# Reshaping a nanobody interface against YunG

The starting design was a nanobody modelled against a largely helical surface of YunG, a protein from Bacillales. All structures and binding effects described here were computed, and none was measured.

Target sequence: MDHVQRKQIYEALIKSWSIETSSKWIIENPAKGQCGVTALVVQDIYGGELKKTKVRAAWHFYNFIEGQRIDFTEAQFNGKLNYMDMESNREEAFADTNERQYSILKKKITKEFKLSFDS

Starting nanobody: EVQLVESGGRLVRTGGSLRLSCAASGSISSDVIMGWFRQAPGKEREVVALISGGGRLTWHADFVKGRFTISRDNAKNTVYLQMNSLKPEDTAVYYCAAYDLSTGRSYWGQGTQVTVSS

Predicted complex (target, then binder):
Amino acid sequence: MDHVQRKQIYEALIKSWSIETSSKWIIENPAKGQCGVTALVVQDIYGGELKKTKVRAAWHFYNFIEGQRIDFTEAQFNGKLNYMDMESNREEAFADTNERQYSILKKKITKEFKLSFDS
Amino acid sequence: EVQLVESGGRLVRTGGSLRLSCAASGSISSDVIMGWFRQAPGKEREVVALISGGGRLTWHADFVKGRFTISRDNAKNTVYLQMNSLKPEDTAVYYCAAYDLSTGRSYWGQGTQVTVSS
């Protein structure tokens, strides 16, 4: 998977992730704990499918967009993931987050979009 | 390259409704954010509403909230702006715009005039 694909949205996510979008956020690992909330917002932006794979004892959520796996929160892990690409849905991804965190990430991403038109 | 053609602008009375359409050339990918902007005489262009490629993420400026609604029909490559409860201060040229998240390029239509009479 090419890390640079969709670089603009990835940079917007990096700017938007905080303790307000996941209680596990830390500056050294800004994607930490962000997989559910990010997968939901990415699906809001692009459409496509939600997928999941098992990482130790927990589910890890990500996206398929136009048939391509897109995992913006992969960097939170120290090694390569074994992607099972199991079907998921918004209810499962939402269990990994809450309404407040989801609303905050959406708001921050939308602000980045407005700024992009002004550039 | 994306070409955008707006239509639907016309003269309407205060309190009236109007629906603007923006047809995009070719297929618009999921990477393309669409929007409506407006510019009144002597004023700067301002963002009215935005919609994501998937159609699920929308945003509306506070000055049109509750009155205008952006929507998107991906099968027709068309974006709409439903304008209700129109006021004289809504008089402007309305522009359709696209921002391609994959390239960072912006595309603009030629504009359609909306005039709201008292």
């Amino acid at each position: 998977m090419d890390h640079v694909q969709r670089k603009q949205i990835y940079e917007a996510l990096i700017k938007s992730w905080s303790i307000e979008t996941s209680s596990k956020w830390i500056i050294e690992n800004p994607a930490k704990g962000q997989c559910g909330v990010t997968a939901l917002v990415v699906q809001d932006i692009y459409g496509g499918e939600l997928k999941k794979t098992k990482v130790r004892a927990a589910w890890h959520f990500y996206n398929f967009i136009e048939g391509q796996r897109i995992d913006f929160t992969e960097a939170q892990f120290n090694g390569k993931l074994n992607y099972m690409d199991m079907e998921s849905n918004r209810e499962e991804a939402f269990a990994d987050t809450n309404e407040r965190q989801y609303s905050i990430l959406k708001k921050k991403i939308t602000k980045e979009f407005k700024l992009s038109f002004d550039s | 390259e994306v070409q955008l053609v707006e239509s639907g602008g016309r003269l309407v009375r205060t309190g009236g409704s109007l629906r603007l359409s923006c047809a995009a050339s070719g297929s618009i990918s999921s990477d393309v954010i669409m929007g409506w902007f407006r510019q009144a005489p002597g004023k700067e262009r301002e963002v009215v509403a935005l919609i994501s490629g998937g159609g699920r993420l929308t945003w509306h400026a506070d000055f049109v909230k509750g009155r205008f609604t952006i929507s998107r029909d991906n099968a027709k490559n068309t974006v709409y702006l439903q304008m209700n409860s129109l006021k004289p201060e809504d008089t402007a040229v309305y522009y359709c715009a696209a921002y391609d998240l994959s390239t960072g390029r912006s595309y603009w239509g030629q504009g359609t005039q909306v005039t709201v009479s008292s």

Residues are numbered sequentially along each chain, without an antibody numbering scheme.

The binder's CDR2 loop lay against target Asp44 and Ile45, hydrogen bonding to their backbone, while binder Arg56 formed a salt bridge with that aspartate. CDR1 met target Arg6, Tyr46 and Glu66, and CDR3 reached target Gln8. Side chains from all three loops and the framework gathered around the aromatic rings of target Phe113 and Phe117.

## Mutant 1

The mutation p.Gly54Ala strengthened predicted binding, and this mutant became the working design. Like glycine, the CDR2 alanine made a backbone hydrogen bond with target Ile45, but it also rested against target Tyr46. This added nonpolar contact may have outweighed losses elsewhere, including the hydrogen bond from binder Ser30 to target Glu66.

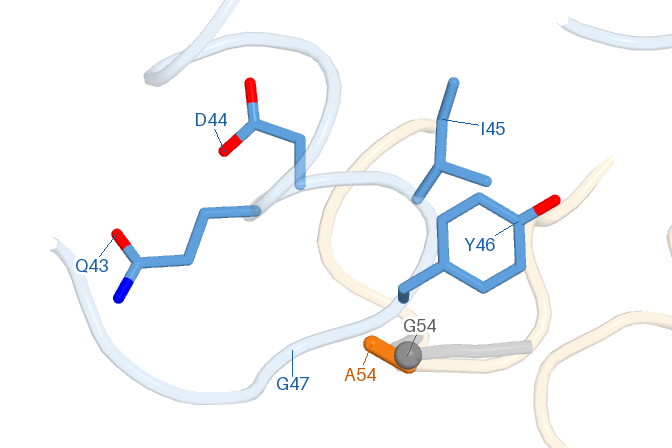
The p.Gly54Ala site, with the old residue in gray, the new in orange, and target residues including Ile45 and Tyr46 in blue. The close-ups each come from a single predicted structure, whose polar contacts are dashed; a bond that most other predictions lack is treated as absent in the text.

## Mutant 2

With p.Asp31Asn + p.Val32Ile + p.Gly53Ser, computed binding went down sharply, and the set was discarded. Binder Asp31 had hydrogen bonded to target Tyr46 and Gly53 to the backbone of target Ile45, while binder Val32 had no steady contact. The mutant could not be placed reliably, leaving the cause unresolved.

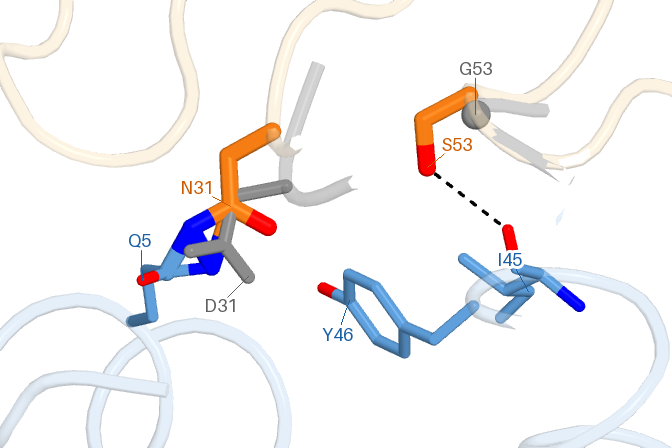
The mutations p.Asp31Asn and p.Gly53Ser near target Gln5, Ile45 and Tyr46.

## Mutant 3

The mutation p.Ser52Ala made predicted binding much weaker and was not kept. The CDR2 serine had hydrogen bonded to the backbone of target Asp44 and leaned on target Ile45, whereas alanine only grazed them. Binder Ala54 also lost its hold on target Ile45 and Tyr46, suggesting that the hydroxyl helped seat the whole turn.

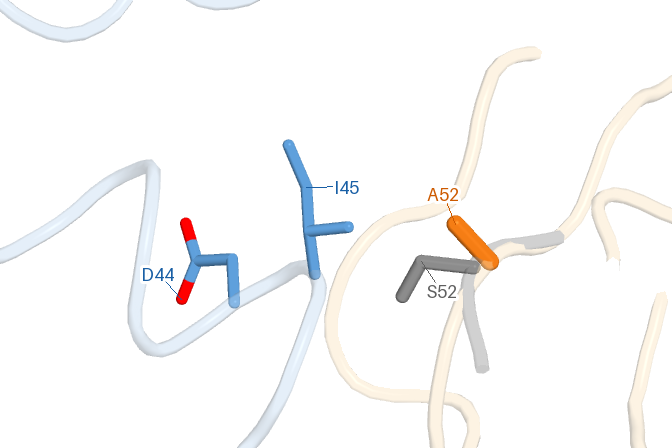
The p.Ser52Ala site beside target Asp44 and Ile45.

## Mutant 4

Combining p.Ser30Met + p.Asp31Met + p.Leu50Asp lowered computed binding greatly, so the working design stood. Binder Ser30 and Asp31 had touched target Tyr46, and binder Leu50 had covered target Lys114 and Phe117. No dependable pose emerged. Burying a carboxylate beside an aromatic ring was plausibly costly, although the CDR1 methionines may also have contributed.

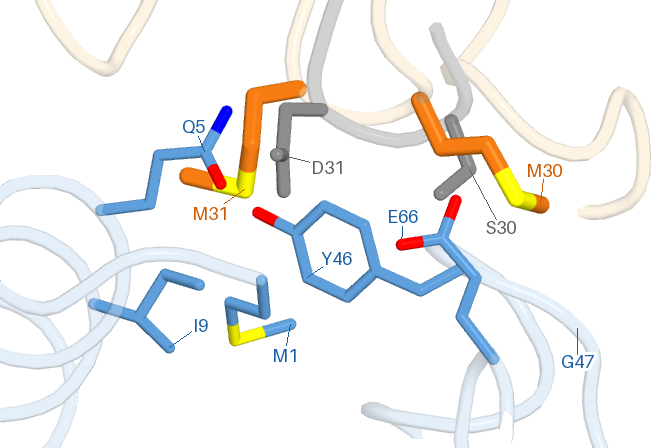
The mutations p.Ser30Met and p.Asp31Met with target Gln5, Tyr46 and Glu66.

## Mutant 5

With p.Ile33Val + p.Thr58Met + p.Ser102Asn, computed binding went up, and all three were carried forward. The shorter valine in CDR1 kept contact with target Phe113 but no longer reached target Phe117. Binder Met58 and Asn102 merely brushed target Thr110 and Arg6, respectively. Meanwhile, binder Leu57 settled against target Thr110 and Phe113, perhaps because valine left room for a closer fit.

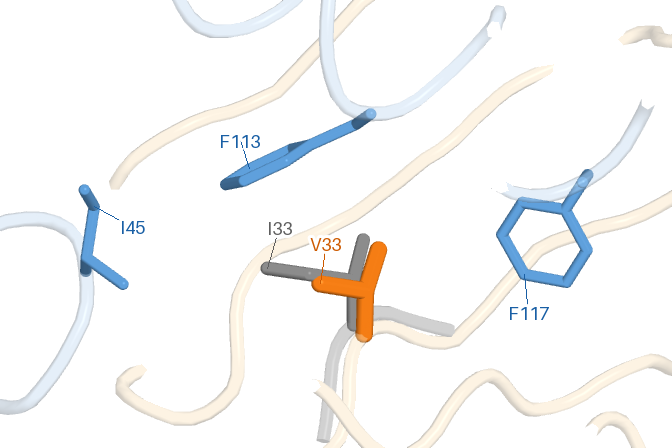
The p.Ile33Val site among target Ile45, Phe113 and Phe117.

## Mutant 6

The set p.Ala54Ser + p.Arg56Ile + p.Tyr99Arg gave far weaker predicted binding and was dropped. Isoleucine could not reproduce the salt bridge from binder Arg56 to target Asp44. The binder residues facing target Tyr46 and Gln8 changed too, however, and without a trustworthy pose the effects could not be separated.

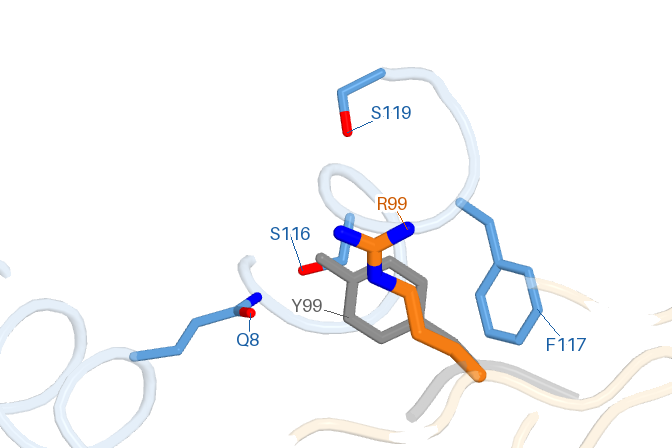
The p.Tyr99Arg site, overlaid on the earlier design's pose, with target Gln8, Ser116 and Phe117.

## Mutant 7

After p.Val33Leu + p.Leu50Asp + p.Arg56Tyr, computed binding fell steeply, and none was retained. The mutant's placement was uncertain. Chemically, it enlarged the side chain facing target Phe113, put a charge where leucine had covered target Phe113 and Phe117, and removed the positive partner of target Asp44. Any of these could have hurt.

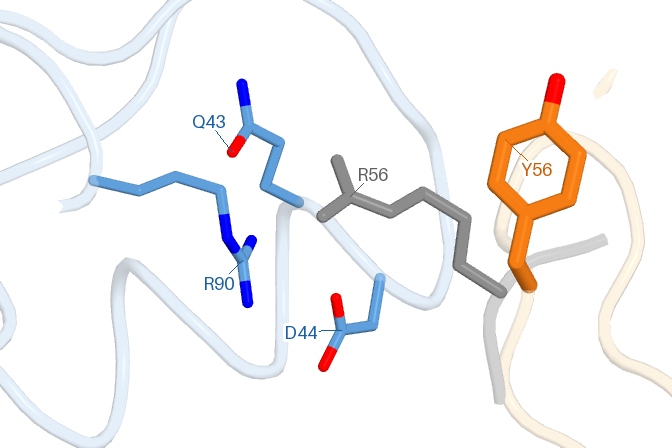
The p.Arg56Tyr site, overlaid on the earlier design's pose, with target Gln43, Asp44 and Arg90.

## Mutant 8

For p.Ser30Arg + p.Ala54Ser + p.Tyr99Arg, predicted binding was much weaker, leaving the working design unchanged. Each new residue found hydrogen bonds to the target backbone: binder Arg30 at Tyr46, binder Ser54 at Asp44 and Ile45, and binder Arg99 at Ser116. Yet the salt bridge to target Asp44 disappeared, as did the contacts with target Gln8 and the packing of binder Leu57 against target Ile45. Polar groups must shed water to pair, so the new bonds may have repaid little of that loss.

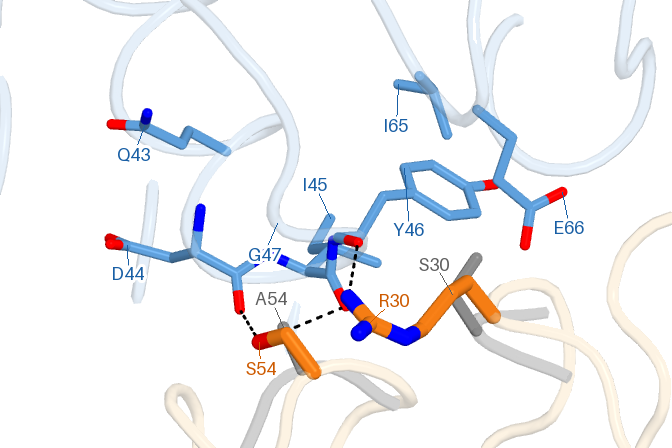
The mutations p.Ser30Arg and p.Ala54Ser around target Asp44, Ile45, Tyr46 and Glu66.

## Mutant 9

On its own, p.Leu50Trp drove computed binding far down and was rejected. The CDR2 leucine had fitted against target Phe113, Lys114 and Phe117. Tryptophan is also hydrophobic, but its rigid rings were probably too bulky here, though no reliable pose was available to confirm this.

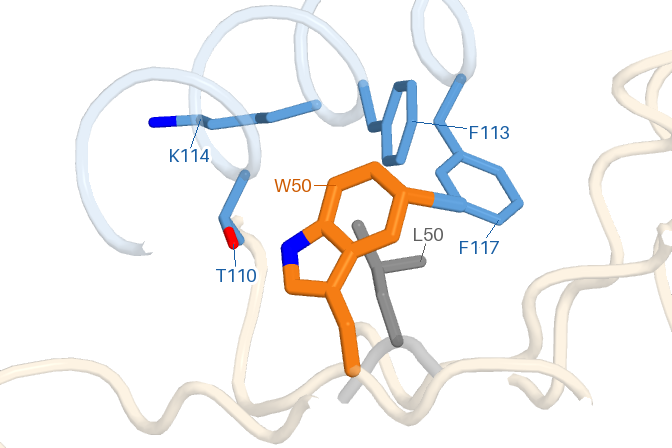
The p.Leu50Trp site facing target Thr110, Phe113, Lys114 and Phe117.

## Mutant 10

Tested alone, p.Ser30Arg weakened predicted binding and was set aside. The CDR1 arginine kept serine's contact with target Tyr46 and added a hydrogen bond to its backbone. However, binder Leu57 lost its packing against target Phe113, and binder Tyr99 against target Gln8. The local gain seemingly came at the expense of the wider fit.

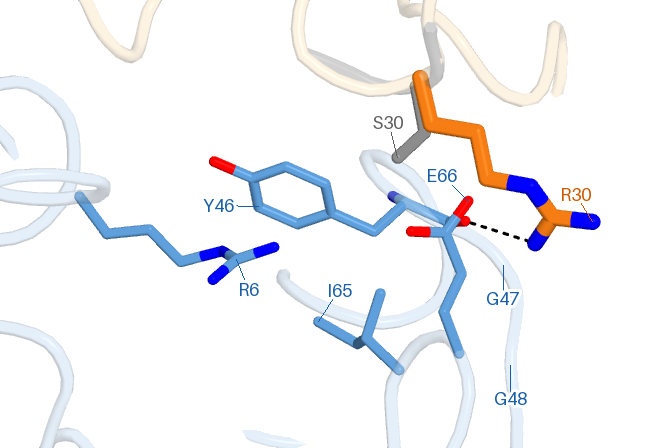
The p.Ser30Arg site near target Arg6, Tyr46 and Glu66.

## Mutant 11

The combination p.Leu50Phe + p.Leu57Phe + p.Ala97Arg greatly weakened predicted binding and was not adopted. Binder Phe50 kept leucine's partners, binder Phe57 reached target Ile109, and binder Arg97 hydrogen bonded to the backbone of target Phe117 and Ser119. In CDR1, though, Ser30 lost target Tyr46 and Val33 lost target Phe113. The larger side chains may together have propped that loop away from the surface.

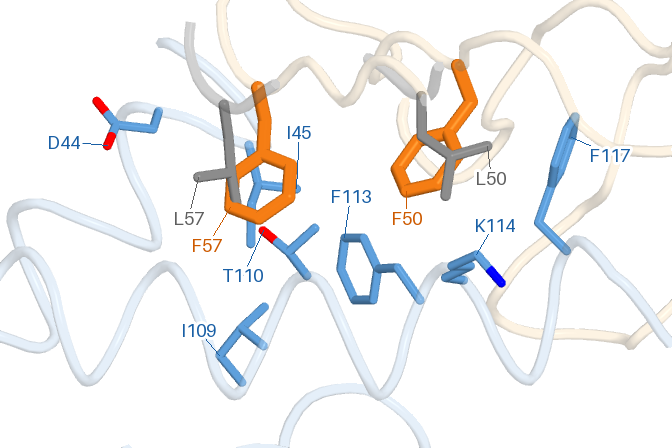
The mutations p.Leu50Phe and p.Leu57Phe with target Asp44, Ile109, Phe113 and Phe117.

## Mutant 12

With p.Val33Ile + p.Arg56Ile + p.Tyr99Arg, computed binding dropped far below that of the working design, which was retained. No credible pose explained the result. As in mutants 6 and 7, replacing binder Arg56 removed the charge that had paired with target Asp44, a recurring suspect that was never tested alone.

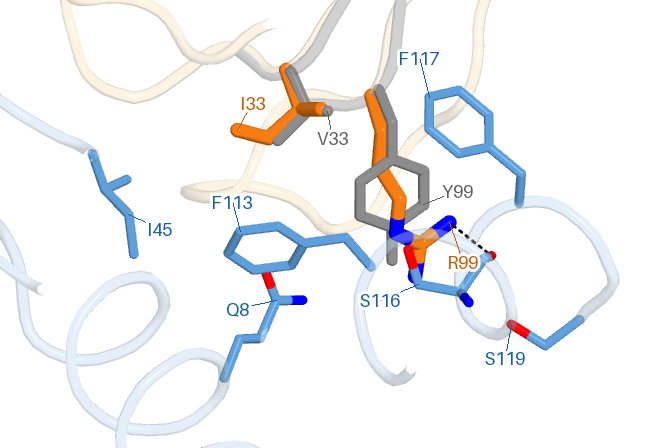
The mutations p.Val33Ile and p.Tyr99Arg with target Gln8, Phe113, Ser116 and Phe117.

## Mutant 13

Predicted binding for p.Ser52Ala + p.Met58Ile + p.Tyr99Arg was far weaker, and the set was abandoned. Binder Arg99 hydrogen bonded to target Ser116, while binder Ile58 made no lasting contact. Binder Ala52 touched target Phe113 instead of bonding to target Asp44, and binder Ala54 again lost target Ile45 and Tyr46. The resemblance to mutant 3 pointed to the missing serine hydroxyl.

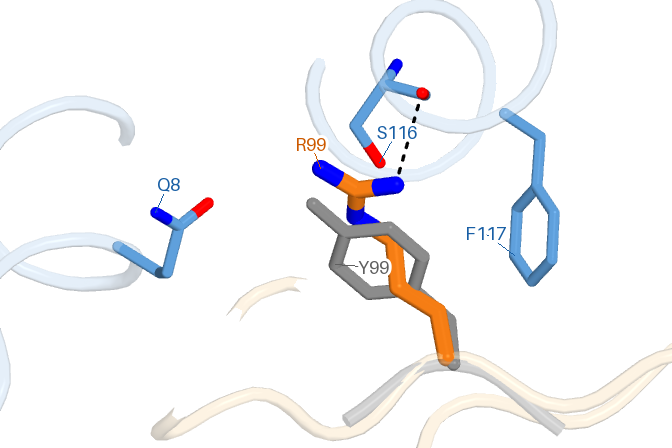
The p.Tyr99Arg site beside target Gln8, Ser116 and Phe117.

## Mutant 14

The mutation p.Asp31Pro sent computed binding sharply down and was not kept. Proline lay against target Tyr46 but could not replace the aspartate's salt bridge with target Arg6. Its rigid ring may also have distorted the fit, since binder Ser30 left target Tyr46 and binder Gly53 lost its backbone bond to target Ile45.

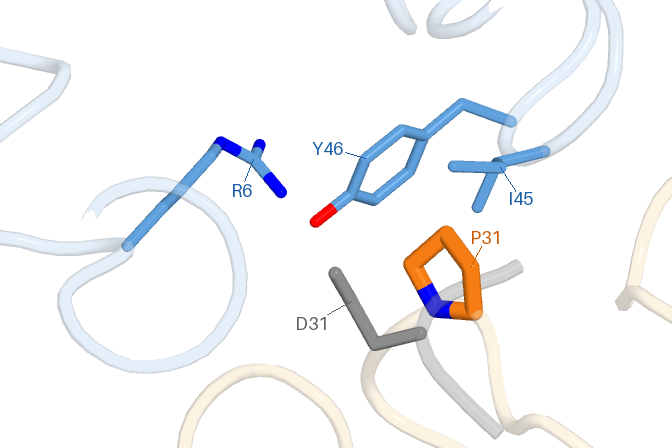
The p.Asp31Pro site with target Arg6, Ile45 and Tyr46.

## Mutant 15

The reversion p.Val33Ile gave weaker predicted binding, so valine stayed. Isoleucine regained target Phe117, but binder Leu57 lost target Thr110 and Phe113, the very contacts it had acquired in mutant 5. This isolated a benefit of valine, probably that of letting another side chain pack more closely.

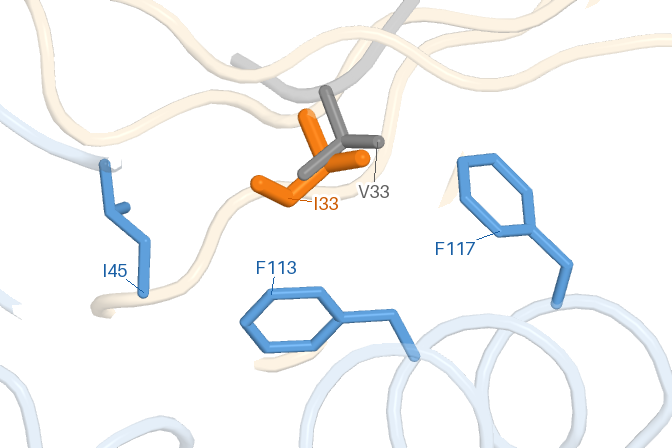
The p.Val33Ile site among target Ile45, Phe113 and Phe117.

## Mutant 16

With p.Gly53Pro + p.Tyr99Arg + p.Ser106Asn, predicted binding was stronger, and all three entered the working design. Binder Pro53 traded glycine's backbone hydrogen bond with target Ile45 for packing against that residue. In CDR3, Arg99 preserved tyrosine's hydrogen bond to target Gln8 and added bonds to the side chain and backbone of target Ser116. Binder Asn106 bonded to the same backbone and touched target Phe117, where serine had made no steady contact. The backbone of binder Leu101 also engaged target Gln8, although binder Ser30 lost target Tyr46.

Binder Arg99 had previously appeared only in mutants with much weaker predicted binding. Its companions may have caused those losses, or it may have needed these new partners. No single mutation could be credited here.

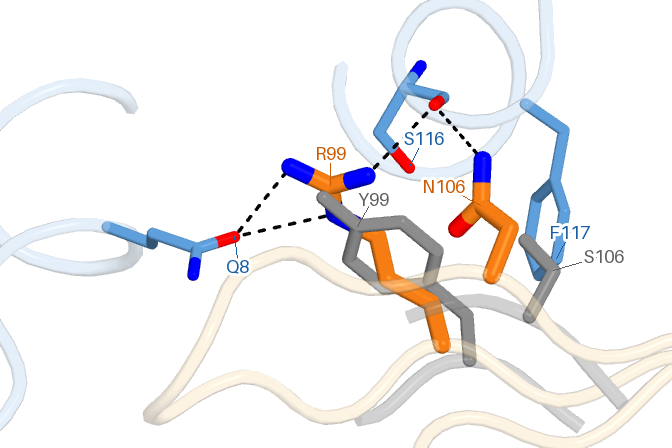
The mutations p.Tyr99Arg and p.Ser106Asn with target Gln8, Ser116 and Phe117.

## What the predictions favored

Mutant 16 was the best design overall, with far stronger predicted binding than the start. It carried p.Ile33Val + p.Gly53Pro + p.Gly54Ala + p.Thr58Met + p.Tyr99Arg + p.Ser102Asn + p.Ser106Asn.

Final nanobody: EVQLVESGGRLVRTGGSLRLSCAASGSISSDVVMGWFRQAPGKEREVVALISPAGRLMWHADFVKGRFTISRDNAKNTVYLQMNSLKPEDTAVYYCAARDLNTGRNYWGQGTQVTVSS

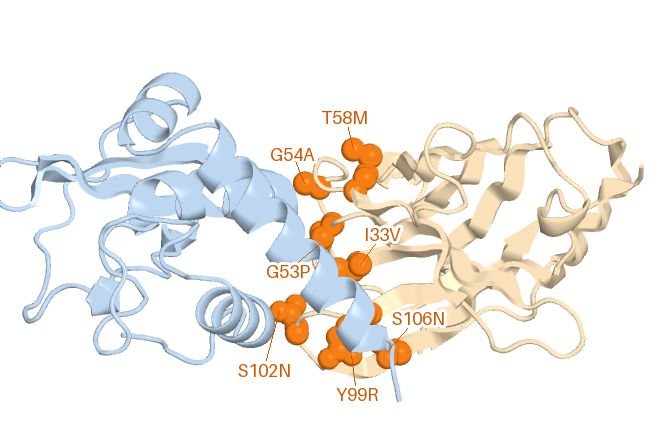
The final complex, with the target in pale blue, the binder in pale orange and side chains that differ from the start as orange spheres.

The predictions favored closely fitted nonpolar side chains against target Phe113 and Phe117: valine at binder position 33 and leucines at 50 and 57, with binder Phe37, Trp59 and Ala97 completing the cover of that helix. At target Asp44 to Tyr46, they favored the hydroxyl of binder Ser52 and the methyl of Ala54, and probably the positive charge of Arg56. Binder Asp31 suited target Arg6. Binder Arg99 and Asn106, favored as a set with Pro53, supplied polar partners for the patch around target Gln8 and Ser116.

The predictions argued against alanine at binder position 52, tryptophan at 50, proline at 31, isoleucine at 33 and arginine at 30, and less certainly against aspartate at 50. An added contact was a poor guide by itself, because it could come at the cost of the fit elsewhere on the interface.